The target is a Roadblock/LAMTOR2 domain-containing protein, or possibly one domain of it, from the archaeon MnTg01. The site is mostly loops, with several strand residues and a helical tryptophan. The binder is a nanobody, numbered sequentially rather than by an antibody scheme. Every structure and binding effect described here is computed, not measured.

Target sequence: MKCETLVDKILDSDHHVRFAAIFDMSGNVKASKERKGIVRMVSSDKTKEWASLAVNAWKHREQLYPMIGEGQYVLAVYKNLKRITMPVGKDHLIYVTFDNDGGQEDIIRAVQNQKPGFGVPGLE

Starting nanobody: QVQLVESGGGSVQAGGSLRLSCAASGSTSSINAYGWFRQAPGKEREGVAALKTSDGKAYYADSVKGRFTVSLDNAKNTVYLQMNSLKPEDTALYYCAARVNRSGDYVDARSMNYWGQGTQVTVSA

The predicted pose of the binder on its target:
Amino acid sequence: MKCETLVDKILDSDHHVRFAAIFDMSGNVKASKERKGIVRMVSSDKTKEWASLAVNAWKHREQLYPMIGEGQYVLAVYKNLKRITMPVGKDHLIYVTFDNDGGQEDIIRAVQNQKPGFGVPGLE
Amino acid sequence: QVQLVESGGGSVQAGGSLRLSCAASGSTSSINAYGWFRQAPGKEREGVAALKTSDGKAYYADSVKGRFTVSLDNAKNTVYLQMNSLKPEDTALYYCAARVNRSGDYVDARSMNYWGQGTQVTVSA
């Protein structure tokens, strides 16, 4: 599955999703797209900065895995948006923002359902 | 309260240019973003361009990048949309909108607090 295809599937899964991106674990943006009809007011430089921060935060949490198991996702809730980060295999990180009135458990499940199937090498 | 009045709409042949204006009045110091939106018949209203008032930076939908430019004249509280290289698919009712008392990294129709009445742009082949 191409990163662009996964991004499209995530955006189509729930109309509350504002922005979806796939990062590699070096902090490169492999694909990104905003919901149709919006104008995203974030520069490409700032998006790369967000990618680096998200990837580094995920790497720091990996230190806990021997004790508590692998991380499944992180939900961050802010005054004006919610954000999910979620791994795809070992090499990629899903980054999704959505409206505060979006049902976070429904969106998390919808994002999980879009990931490449079990045992299939996932993203290109 | 904020009032927005658009002007500058009209008919033009493909490849032509138009400049839309949006005069803002009232509590304009509270505006933190301006947006230009458009709605074609049978379609949902979509964002075209946005401008943050804090730094004057402009942002665009992919469909108009390189062709449209938004600017703000702070002295006149007037936002402009310069539309170049117009295409028939740019035909729509164009709206100016303002956001107050919210923050965020985007604008869409739901996030805007005040709207103008709209000005028609028609691009013929």

In the starting design, the first current lead, CDR3 runs along target V39–V42, while CDR2 rests against target M41.

## Trial 1

G104→Y + R110→K alters a glycine that grazes target M41 and an arginine salt-bridged to target D99. Predicted binding is essentially unchanged. Y104 packs against target N80, but K110 finds no stable partner, so gain and loss may cancel.

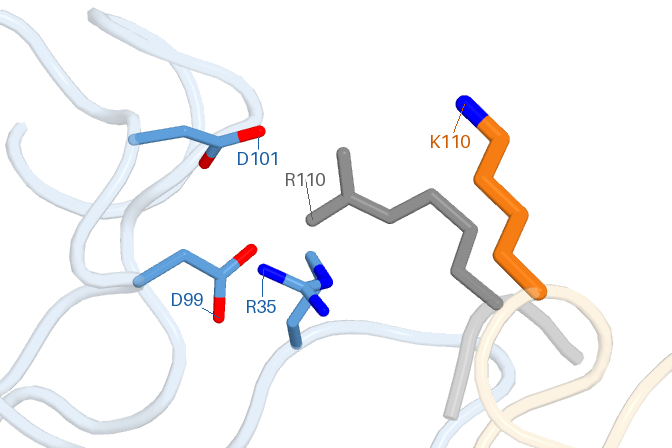
R110→K near target R35, D99 and D101, with the old side chain gray, the new one orange and target residues blue. The close-ups each come from a single predicted structure, whose polar contacts are dashed; some don't hold up in repeat predictions, and the text doesn't count them.

## Trial 2

D105→I replaces an aspartate that lies against target V42 and W50 and shares a backbone hydrogen bond with M41. The predicted effect is neutral. Isoleucine keeps these contacts, and binder Y106 gains target F19, R40 and T97. Binder D108 loses its salt bridge to target R35, perhaps offsetting the benefit.

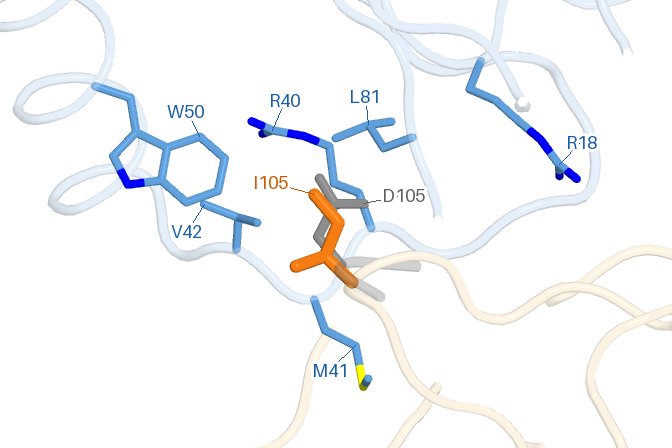
D105→I beside target M41, V42 and W50.

## Trial 3

In R99→P + D108→R, the binder's arginine only brushes target M41, while its aspartate contacts target I38 and R35. The pair is predicted to weaken binding greatly, and no reliable complex emerges. Proline may distort CDR3, or R108 may repel nearby target arginines.

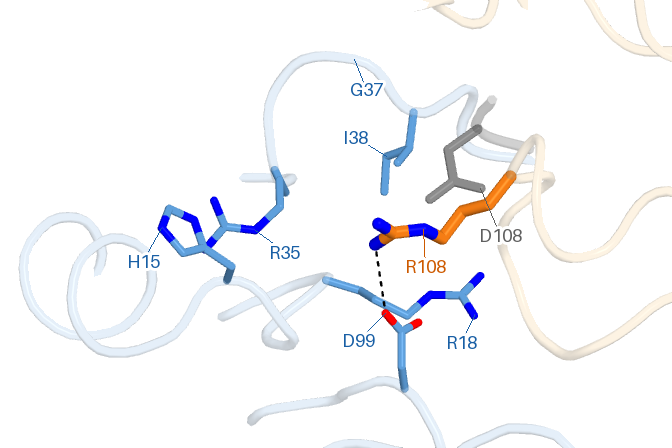
D108→R among target R18, R35 and I38.

## Trial 4

D105→K reverses the charge facing target V42 and W50. It is computed to be strongly unfavorable, with no dependable binding mode. Lysine may be hard to accommodate in a hydrophobic patch flanked by target R18 and R40.

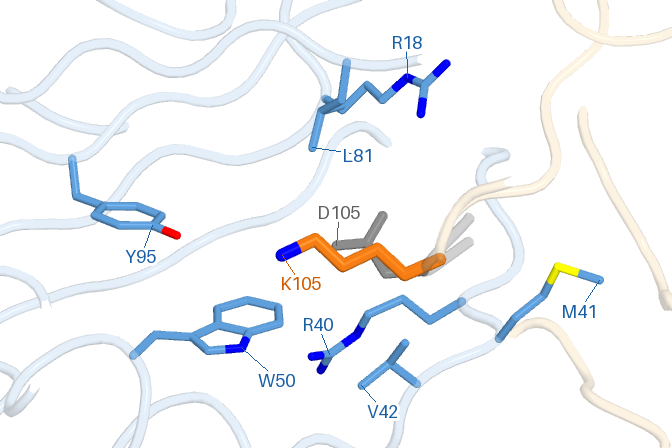
D105→K near target R18, R40, V42 and W50.

## Trial 5

D108→E lengthens the acid touching target R35 and I38. Predicted binding holds level. Glutamate retains both contacts but approaches the like-charged target D99, so its reach apparently adds little here.

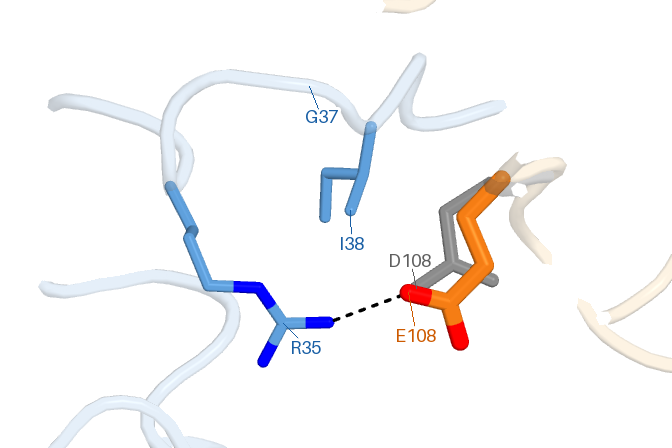
D108→E beside target R35 and I38.

## Trial 6

S103→Q replaces a serine whose backbone and side chain hydrogen-bond to target N80. The substitution is computed to be neutral. Glutamine only skims N80, suggesting that those bonds contribute little. The starting design remains the current lead.

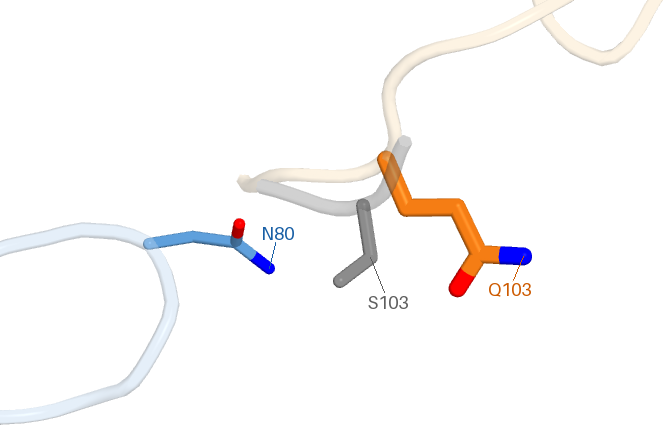
S103→Q next to target N80.

## Trial 7

D105→I + D108→E changes both the aspartate on target V42 and W50 and the one paired with target R35. Together they are predicted to strengthen binding, and this becomes the current lead.

I105 also reaches target L81, E108 forms a salt bridge with target R18 instead of R35, and Y106 again gains target F19, R40 and T97. Neither substitution helps alone. Isoleucine may reseat the loop, with the longer acid supplying a salt bridge that aspartate cannot make in that arrangement.

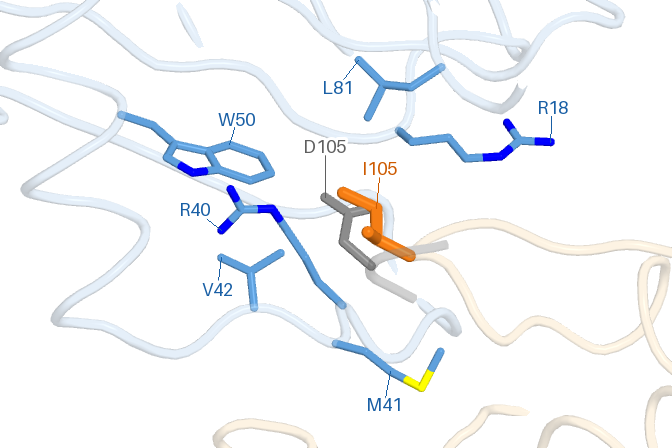
D105→I among target V42, W50 and L81.

## Trial 8

R102→Q + G104→W replaces an arginine without a lasting partner and a glycine grazing target M41 and N80. The predicted effect is negative. Q102 hydrogen-bonds to target N80, and W104 packs against N80 and L81. However, binder S103 loses its hydrogen bond to N80 and R110 its salt bridge to target D101, which may outweigh the additions.

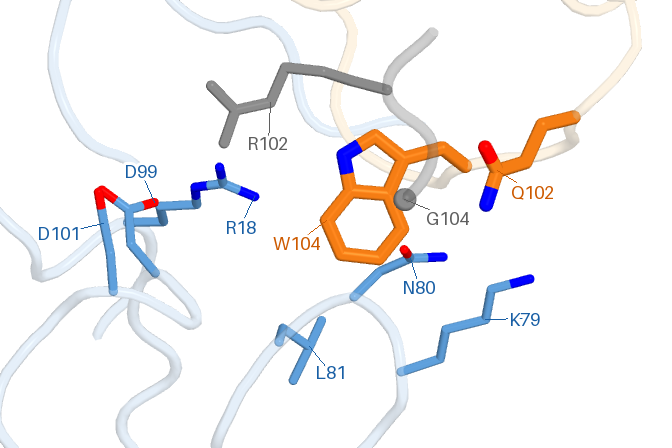
R102→Q + G104→W near target N80, L81 and D101.

## Trial 9

G104→R + I105→V changes the same glycine and the isoleucine contacting target V42, W50 and L81. The pair is computed to be unfavorable. Arginine makes little contact, and valine keeps only the backbone bond to target M41. Lost hydrophobic packing is a plausible cause, though neither substitution is tested alone.

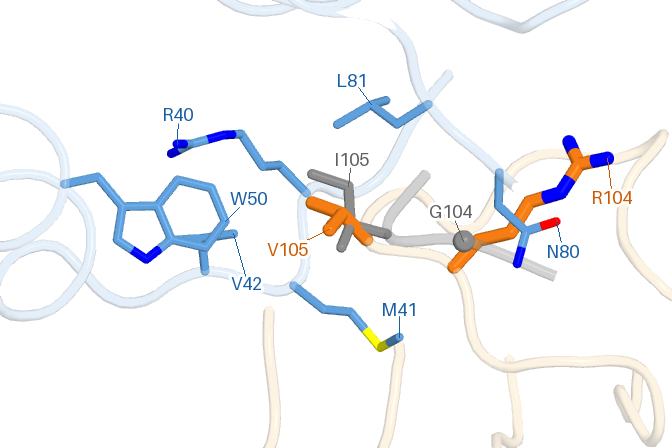
G104→R + I105→V near target V42, W50, N80 and L81.

## Trial 10

G104→N + V107→L pairs another replacement of the loosely touching glycine with one of a valine that packs on target M41 and bonds to the V39 backbone. Binding is predicted to weaken sharply, with no trustworthy pose. Leucine might disrupt the backbone pairing, since valine better suits extended chains, but asparagine could also be responsible.

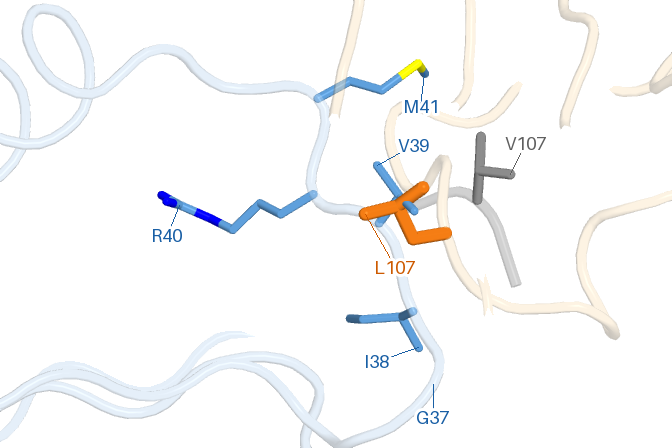
V107→L, laid onto the earlier design's pose, beside target V39 and M41.

## Trial 11

G104→Y alone puts a ring where glycine grazes target M41 and N80. The predicted effect is positive, and the variant becomes the current lead. Y104 packs against N80, binder S103 now bonds to N80 through its backbone, and binder A33 meets M41.

Tyrosine probably covers surface that glycine leaves open. Bulk is no guarantee, given the tryptophan and arginine variants. Trial 1 differs in both its background and its accompanying R110→K.

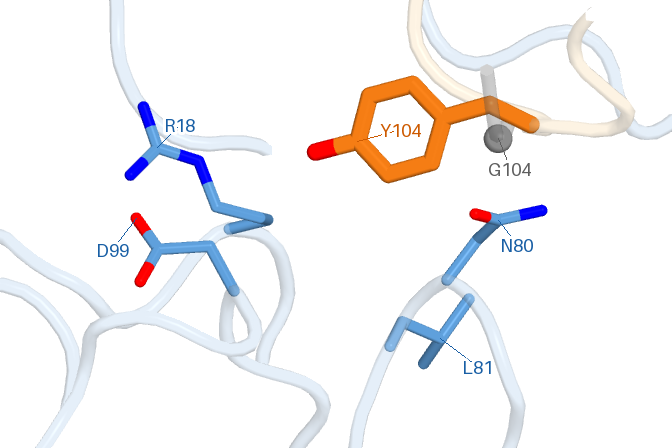
G104→Y near target N80 and L81.

## Trial 12

Y59→V + Y106→W replaces a CDR2 tyrosine lying across target R40, M41 and V42, and a CDR3 tyrosine that packs against target R18, F19, I38 and R40 and hydrogen-bonds to T97. The predicted effect is strongly negative, and the pose is uncertain. Valine offers less surface, while tryptophan is larger and lacks the hydroxyl; either could matter.

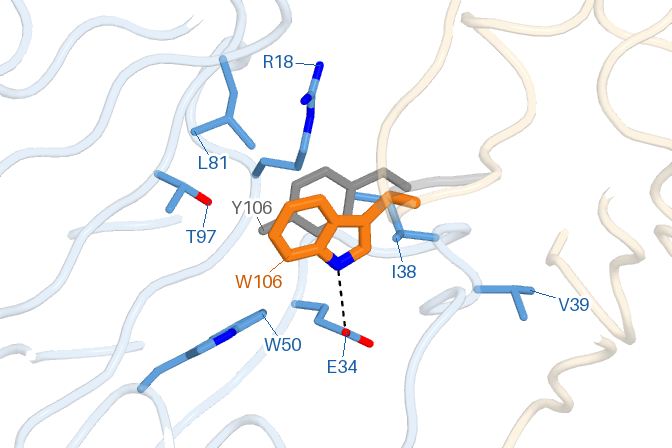
Y106→W among target R18, I38 and T97.

## Trial 13

Y59→V + R102→E again shortens the tyrosine over target R40–V42, and reverses the charge of an arginine brushing target N80. This is computed to be highly unfavorable. E102 gains a salt bridge to target K79 and a hydrogen bond to N80, but V59 abandons R40 and V42, and nearby binder A33 and A50 lose packing. Y59→V is the suspect shared with trial 12, though it is never isolated.

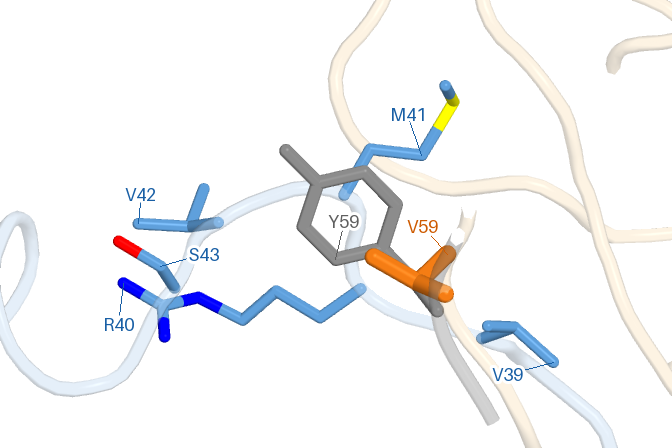
Y59→V beside target V39, R40, M41 and V42.

## Trial 14

S103→D + I105→N replaces the serine backbone-bonded to target N80 and the isoleucine on target V42, W50 and L81. The pair is predicted to weaken binding substantially. D103 makes no sustained contact, N105 loses W50 and L81, and binder Y106 loses target F19 and T97. A polar residue at 105 may undo the arrangement gained in trial 7, although D103 may contribute.

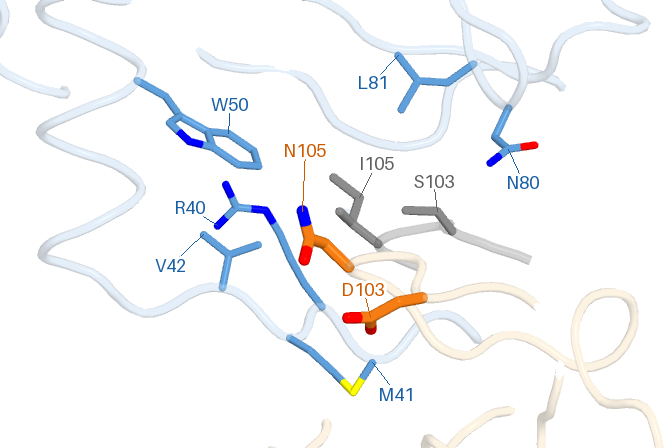
S103→D + I105→N near target W50, N80 and L81.

## Trial 15

R102→L + S103→Q replaces the arginine skimming target N80 and the serine bonded to it. The pair is computed to be favorable and becomes the current lead. L102 packs against N80, and Q103 preserves the backbone bond. Added packing and one less positive charge near target K79 may help. S103→Q is neutral in trial 6, but on another background, so the credit stays shared.

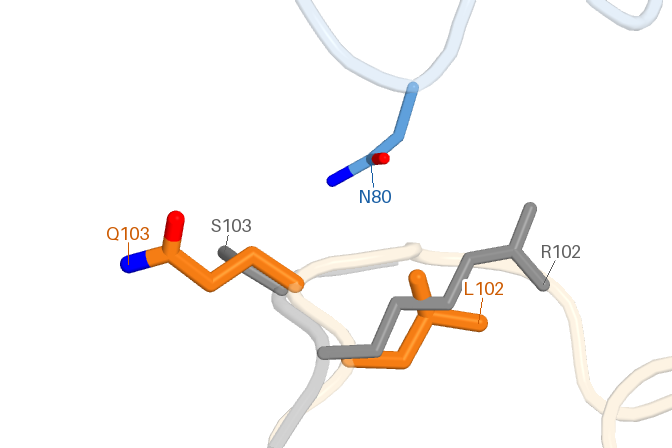
R102→L + S103→Q around target N80.

## Final design

The best design carries R102→L + S103→Q + G104→Y + D105→I + D108→E. It is predicted to bind much more strongly than the start, with a confidently modelled interface.

Final nanobody: QVQLVESGGGSVQAGGSLRLSCAASGSTSSINAYGWFRQAPGKEREGVAALKTSDGKAYYADSVKGRFTVSLDNAKNTVYLQMNSLKPEDTALYYCAARVNLQYIYVEARSMNYWGQGTQVTVSA

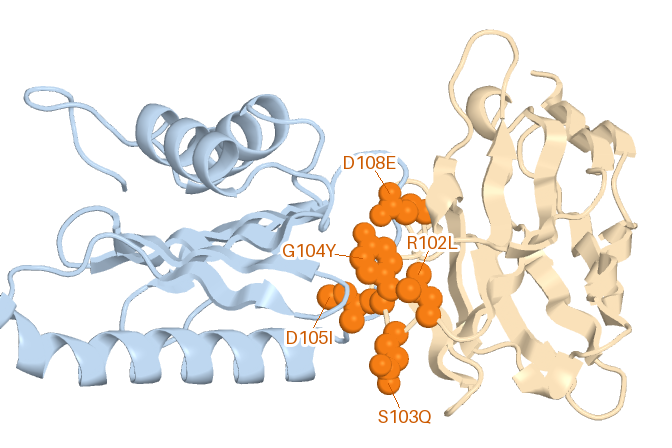
The final complex, with the target pale blue, the binder pale orange and side chains that differ from the start as orange spheres.

## What the target wants

The predictions favor backbone pairing of binder 105 and 107 with target M41 and V39, supported by CDR2 packing. Position 105 suits a hydrophobic side chain long enough to reach target V42, W50 and L81. Isoleucine serves there when joined by glutamate at 108, which pairs with target R18. Binder L102 and Y104 cover target N80, while 103 contributes through its backbone. Binder Y59, Y106 and V107 appear worth keeping, as does R110 opposite target D99 and D101, although all are changed only in pairs.

The clearest thing to avoid is lysine at 105. Paired trials also caution against valine or asparagine there, arginine at 108, proline at 99 and a smaller residue at 59. New polar contacts around target K79 and N80 do not appear to repay losses elsewhere.